# Side-chain changes in a nanobody against a CENP-V/GFA domain protein

The target is a bacterial CENP-V/GFA domain-containing protein.

Target sequence: MSVTGRCFCGAVRFEFGQPPLAARACWCRDCQYLSSGNASVNAIFRTEGFRLSGTVAEYVSQADSGATMRRRFCPTCGTPLFAHSVDRPDVMVVRVGALDDPALGRPGGYIWTGSAPDWGHVDPTLENCPGQPGAVRRG

Starting nanobody, numbered sequentially and not by an antibody scheme: QLQLVESGGGLVQAGGSLRLSCTASGSSSNAGWFRQGPGKEREFVAVIYSNGTSTYYVDSVKGRFTISRDNAKNTLYLQMNSLKSEDTAVYYCAAIKSYYDDEWDYWGKGTRVTVSS

Folding the sequences together gives this model.
């Protein structure tokens, strides 16, 4: 299987050899900045088999989880594309809007719901977490 | 620990059908099938996501294989129709226990499928 995507202008293209492990809607403030005031819908892929053509720009920041995130985007059109946690090189985030088939990014749950504005959508029938998943599991 | 046990493999003639089952010791979120053919690396076959009924297949099996699950029985299925010799492989069940996990952490030991011409 080949899962493909691109930035809005087409200068950056990418593919994966497997479908995503999961998809999540993230309401953290960083994701809100990146998504024009909405949750960012993120698909999680194994990094293995990732292929990229074109040039991406990168912004490095600290996420609310404490992770160092390398956030990659098209320098020509600004489309947000990827995020990579330094601590998890085996997986990467793809912004679902960049997928050629956005149905692959249907969220199975919501994270950082505690940061959502009062009008921010959270599907109550799906799993949700007020902050970063795994903090409870670390306890 | 989530334990996964596959069954239903065997020898079948080309054009035939098999139904694989994978019984889990508890609930899981996303679940799927992988296979490893002779001399090949393990490859993705099909996935069913916890968000309801979303499913995806490797292109070579689309229209021939159907993944499904029965959450009450903690059982994952792969219906394999119109089998070809290239489908010969050890088939592995895999699962993600919690929706928030970021890897296929749980694997069965596999069940062998042999398709003869």

All structures here, and the effect of every change, are computed predictions, not measurements.

## Step 1: S29K and Y100F

If the binder takes on S29K and Y100F, its engagement with the target is predicted to improve. Binder Tyr100 lies against target Ile111, Glu127 and Pro133, and its backbone hydrogen-bonds to target Arg24. Phe100 keeps these contacts and also meets target Gly109, Tyr110, Asn128 and Cys129, so the ring may settle more fully among these loops without its hydroxyl.

Binder Ser29 has no steady partner, and Lys29 only grazes target Glu127. Elsewhere, binder Ser98 and Tyr99 gain hydrogen bonds to that glutamate, while Tyr49 loses contact with target Pro20. The contacts point toward Phe100, but neither change is tested alone. Both are carried forward.

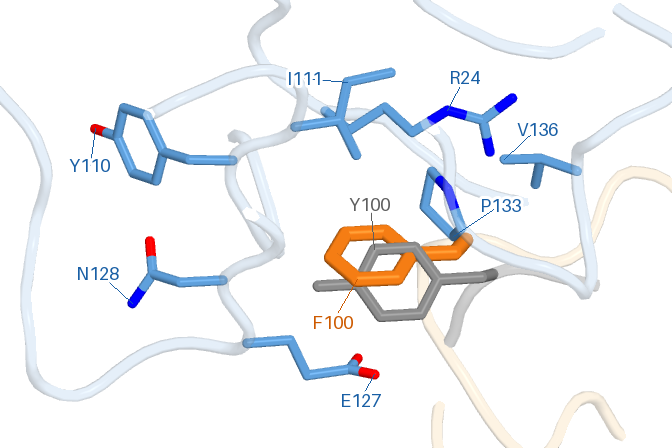
Y100F beside target Arg24, Tyr110, Ile111, Glu127 and Pro133, with the old side chain gray, the new one orange and target residues blue. The close-ups each come from a single predicted structure, whose polar contacts are dashed; some don't hold up in repeat predictions, and the text doesn't count them.

## Step 2: K29Q

For K29Q, the predicted change in binding is an increase over the best design so far. Glutamine, like lysine, only brushes target Glu127, so the local contacts do not explain the gain. Farther off, binder Tyr49 recovers its hydrogen bond to the backbone of target Pro20, and binder Tyr56 adds a contact with target Met1 and a hydrogen bond to target Asp101. Gln29 is carried forward.

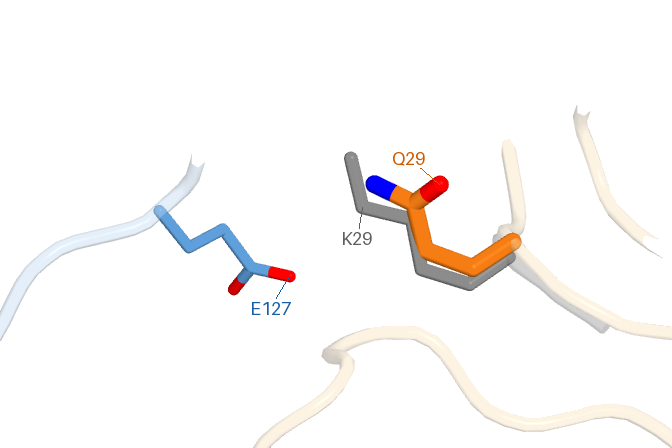
K29Q next to target Glu127.

## Step 3: Y49N

Introducing Y49N into the binder sharply lowers its predicted affinity. Binder Tyr49 hydrogen-bonds to the backbone of target Pro20, whereas the asparagine variant cannot be placed reliably on the target. Asparagine can form hydrogen bonds too, but it probably lacks the reach and bulk this site needs. Tyr49 stays.

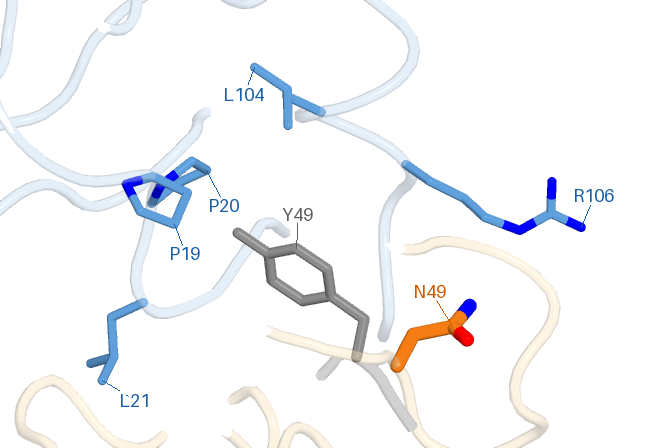
Y49N with target Pro19, Pro20, Leu21, Leu104 and Arg106.

## Step 4: Y56N and W104R

Once Y56N and W104R are made, the binder is expected to grip far more loosely than the best design so far. Binder Tyr56 covers target Met1, Pro19 and Leu104 and hydrogen-bonds to target Asp101, while binder Trp104 rests on target Leu21. The variant has no dependable binding geometry. Replacing two aromatic rings with polar groups plausibly leaves these nonpolar surfaces poorly matched, although the loss cannot be divided between the changes. Neither is kept.

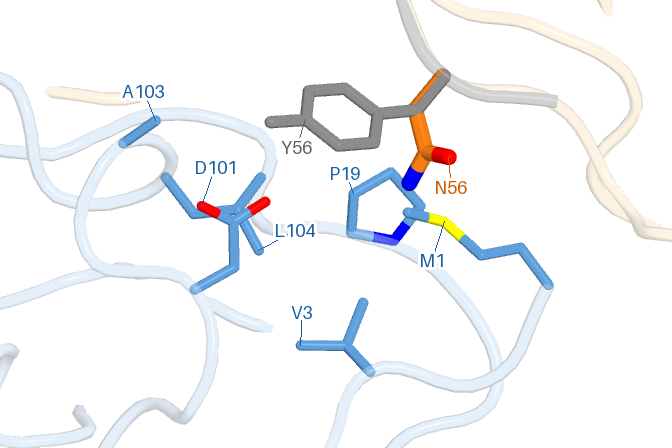
Y56N, with the variant laid onto the earlier design's pose, near target Met1, Pro19, Asp101 and Leu104.

## Step 5: Y49F and D101P

Y49F and D101P, applied together, yield a much looser binder in the prediction. Phe49 lacks the hydroxyl of Tyr49 and trades the hydrogen bond to target Pro20 for contact with target Leu104. Binder Asp101 has a backbone hydrogen bond to target Arg24 and a salt bridge to target Arg137. Proline loses both, instead touching target Leu21 and Ala22 and bonding through its backbone to target Arg88.

The binder shifts, and despite some new contacts it loses hydrogen bonds to target Asp101 and Glu127. The missing hydroxyl, proline's constraint on the loop, or both could be responsible. Both changes are dropped.

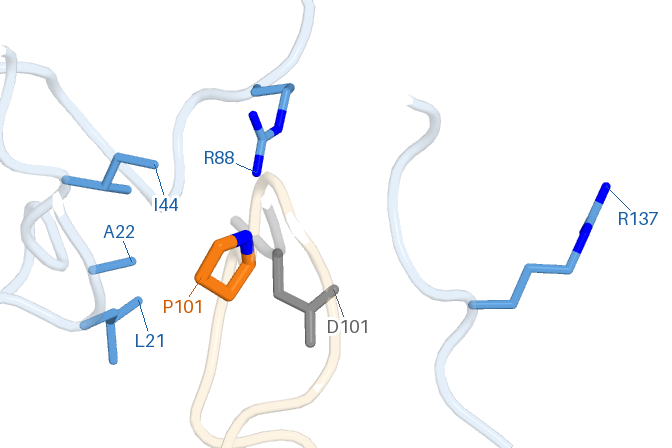
D101P among target Leu21, Ala22, Ile44, Arg88 and Arg137.

## Step 6: Y56V and F100P

The prediction for Y56V with F100P places the pair far below the best design so far. Binder Tyr56 and Phe100 cover separate patches, around target Pro19 and Ile111 respectively, and without them no convincing complex emerges. Valine and proline are nonpolar but probably too small to stand in for the rings. Proline may also disturb the backbone that bonds to target Arg24. The pair is set aside.

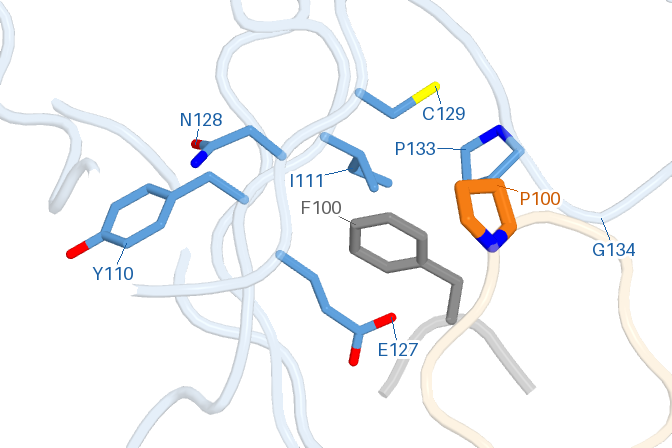
F100P, with the variant laid onto the earlier design's pose, near target Tyr110, Ile111, Glu127, Cys129 and Pro133.

## Step 7: Q29K and T53G

If the binder takes on Q29K and T53G, its modelled engagement with the target is enhanced. Lys29 now rests against target Glu127, which Gln29 only skims. Binder position 53 has no steady target contact before or after, but nearby Asn51 gains contact with target Arg106 and a hydrogen bond to the backbone of target Pro107. Binder Tyr49 also settles against target Pro20.

This design differs from that of step 1 only by T53G and ranks above it, which gives the glycine credit for that difference. Its backbone freedom may let the surrounding loop fit better. Both changes are carried forward.

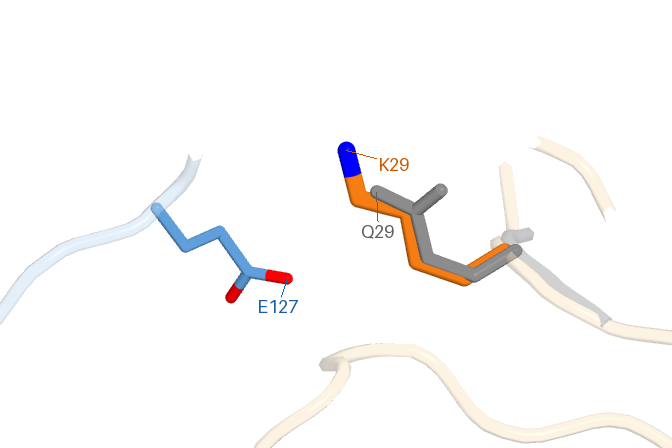
Q29K next to target Glu127.

## Step 8: F100H

For F100H, the computed change in binding is a decrease. His100 keeps the backbone bond to target Arg24 and adds a hydrogen bond to the backbone of target Glu127, but it loses phenylalanine's contacts with target Tyr110, Asn128 and Cys129. As with tyrosine earlier, the more polar ring touches fewer residues. Broad nonpolar coverage seems to be worth more here than an added hydrogen bond, and Phe100 stays.

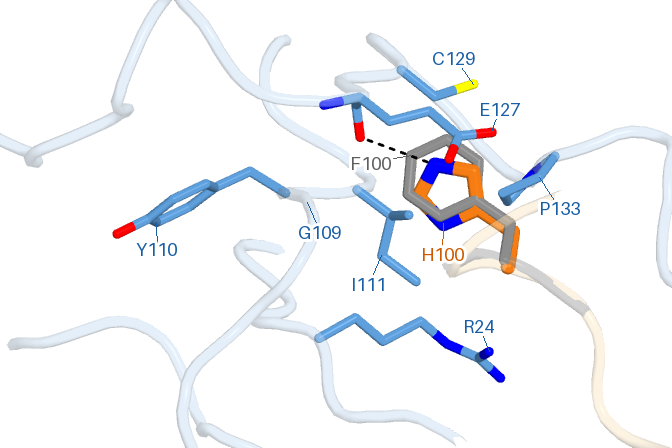
F100H with target Arg24, Tyr110, Ile111, Glu127, Cys129 and Pro133.

## Step 9: N30D and D102Y

Introducing N30D and D102Y greatly lowers the predicted affinity. Binder Asn30 hydrogen-bonds to the backbone of target Leu21, and binder Asp102 forms a salt bridge with target Arg24. The variant's placement is too uncertain to show new contacts. Aspartate at 30 lacks the amide's hydrogen-bond donor and tyrosine at 102 lacks the negative charge, so either could be costly. Neither is retained.

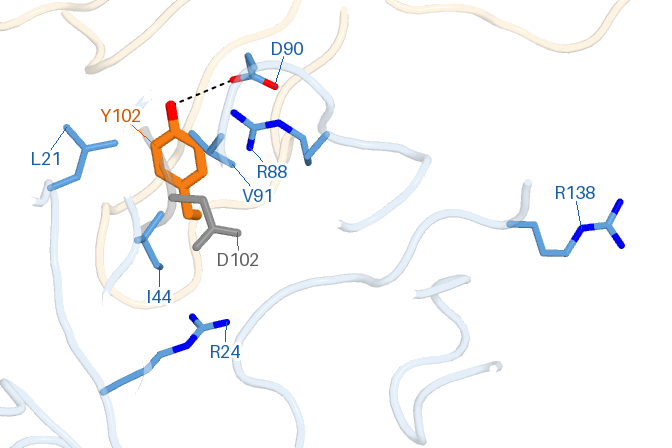
D102Y with target Leu21, Arg24, Ile44, Arg88 and Asp90.

## Step 10: Y56F

Once Y56F is made, the binder is predicted to grip about as tightly as the best design so far. Phe56 stays against target Pro19 and Leu104 but gives up the contact with target Met1 and the hydrogen bond to target Asp101. The ring therefore appears to do the useful work, and the hydroxyl looks dispensable. With no gain, the design keeps Tyr56.

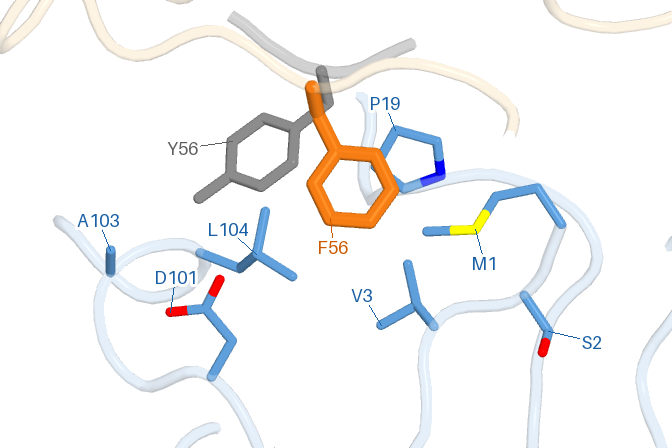
Y56F beside target Met1, Pro19, Asp101 and Leu104.

## Step 11: N30Y and Y49F

N30Y and Y49F, applied to this binder, yield far weaker predicted binding. Binder Asn30 and Tyr49 hydrogen-bond to the target backbone at Leu21 and Pro20 respectively, and the variant finds no well-defined position. A bulky ring at 30 and a missing hydroxyl at 49 may undo these neighboring bonds. Y49F again has a companion, so its own cost is unknown. Both changes are discarded.

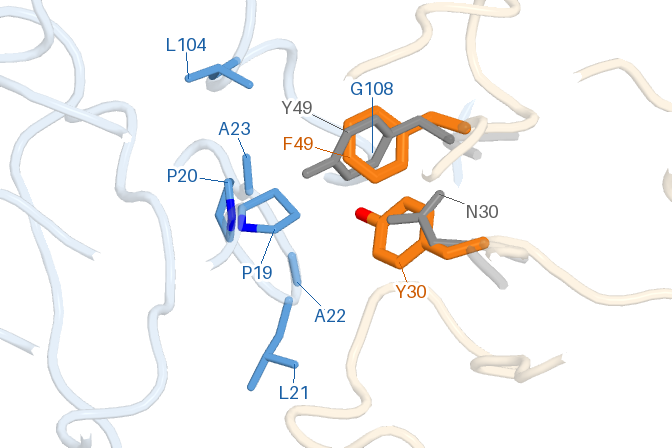
N30Y and Y49F near target Pro19, Pro20, Leu21, Ala22 and Leu104.

## Step 12: I96M and D102I

In predicted binding, I96M with D102I falls far below the best design so far. Met96 touches target Leu21 just as Ile96 does. Ile102 meets target Ile44 and Arg88 but loses aspartate's salt bridge to target Arg24 and its backbone bond to target Arg46. Binder Tyr99 and Asp101 also lose their backbone bonds to target Arg24. Damage to this polar network is the likelier cause, though methionine may contribute. Neither change is kept.

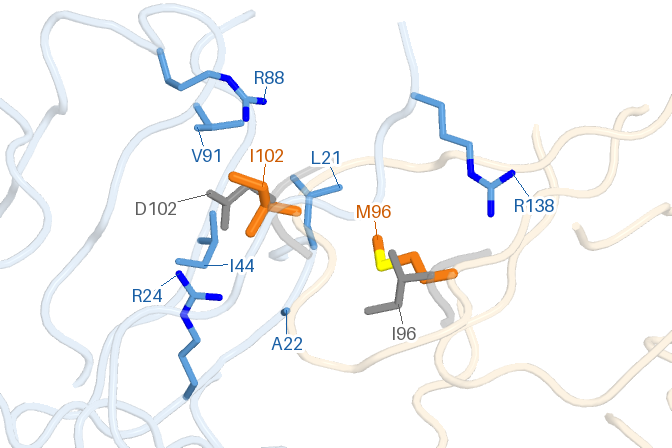
D102I and I96M with target Leu21, Arg24, Ile44 and Arg88.

## Step 13: D102E

If the binder takes on D102E, its engagement is expected to be preserved. Glu102 retains the salt bridge to target Arg24 and the backbone bond to target Arg46. The longer side chain also touches target Ile44 and pairs with target Arg88, while binder Asp101 loses its backbone bond to target Arg24. The site appears to need a negative charge more than an exact length. Asp102 remains.

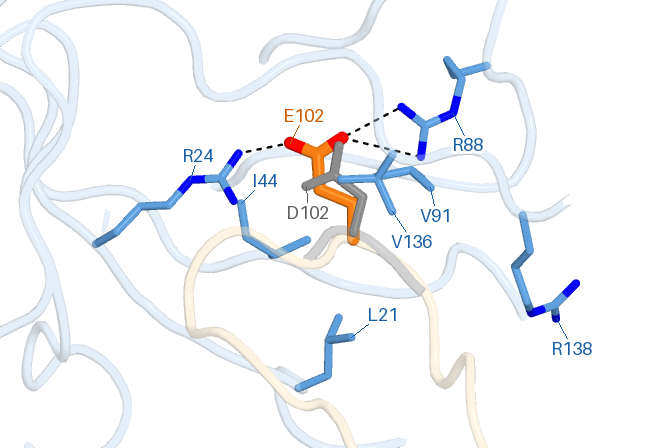
D102E with target Arg24, Ile44, Arg88 and Val91.

## Step 14: N30D and D102L

For N30D with D102L, the predicted change in binding is a large decrease. The binder adopts a different pose. Asp30 gives up the bond to target Leu21 and pairs with target Arg88, but sits near the like charge of target Asp90. Leu102 exchanges the links to target Arg24 and Arg46 for contact with target Ile44, Ser85, Val91 and Val93. These new contacts apparently cannot make up for the original polar ones, and the pair is dropped.

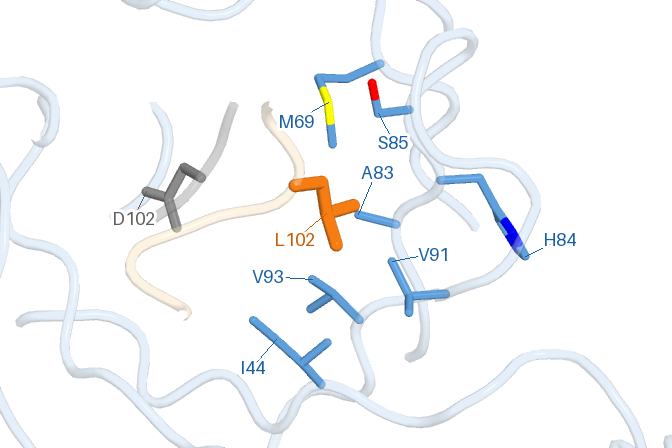
D102L, with the old binder laid onto the new pose, near target Ile44, Ser85, Val91 and Val93.

## Step 15: F100E and D101M

Introducing F100E and D101M steeply lowers the computed affinity. Beforehand, binder Phe100 spreads across the target loops around Ile111 and Pro133, and both it and binder Asp101 bond through their backbones to target Arg24. The variant gives no trustworthy arrangement. A carboxylate probably suits the ring's site poorly, in keeping with the histidine result, but the effect of Met101 cannot be separated out. Neither change is adopted.

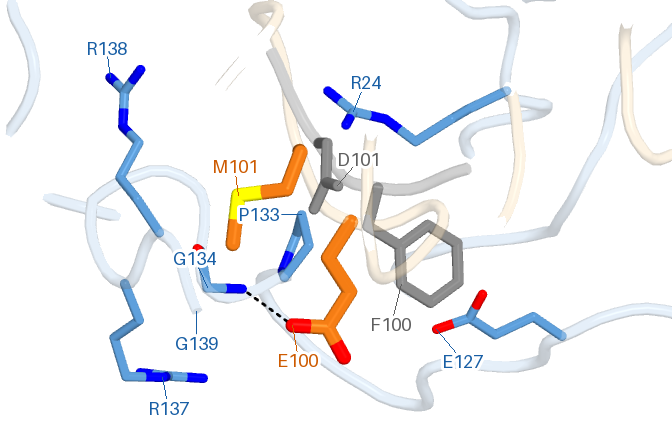
F100E and D101M near target Arg24, Glu127, Pro133 and Arg137.

## What this target wants from a binder

The best design overall comes from step 7 and carries S29K, T53G and Y100F. It ranks far above the start in predicted binding, and its interface is modelled with confidence.

Final sequence: QLQLVESGGGLVQAGGSLRLSCTASGSSKNAGWFRQGPGKEREFVAVIYSNGGSTYYVDSVKGRFTISRDNAKNTLYLQMNSLKSEDTAVYYCAAIKSYFDDEWDYWGKGTRVTVSS

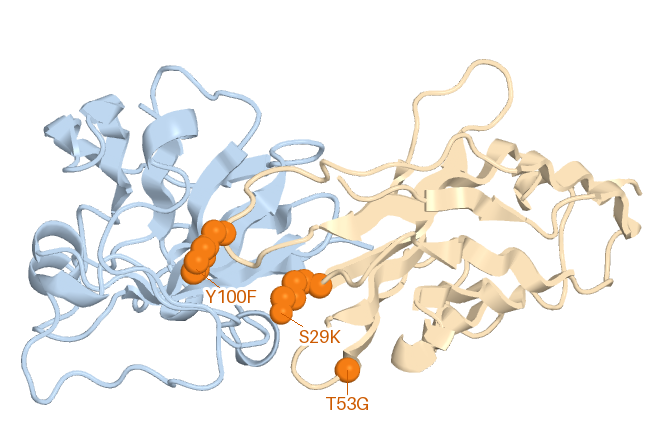
The whole final complex, with the target pale blue, the binder pale orange and the side chains that differ from the start as orange spheres.

The predictions favor a nonpolar aromatic ring at binder position 100, against the target loops around Ile111, Glu127 and Pro133. They favor an acid at 102, either aspartate or glutamate, to pair with target Arg24, which the binder backbone at 99 to 101 also holds. Along target Pro19 to Leu21, they favor Tyr49 and either tyrosine or phenylalanine at 56. Binder Asn30, Ile96 and Trp104 all meet target Leu21 and look worth keeping, although they are changed only in pairs.

Glycine is favored at binder position 53 despite having no steady target contact, while lysine and glutamine both appear in improved designs at 29. The predictions disfavor asparagine at 49 and histidine at 100. Less certainly, since the evidence comes from paired changes, they also argue against proline at 100 or 101, small side chains at 56, and loss of the negative charge at 102.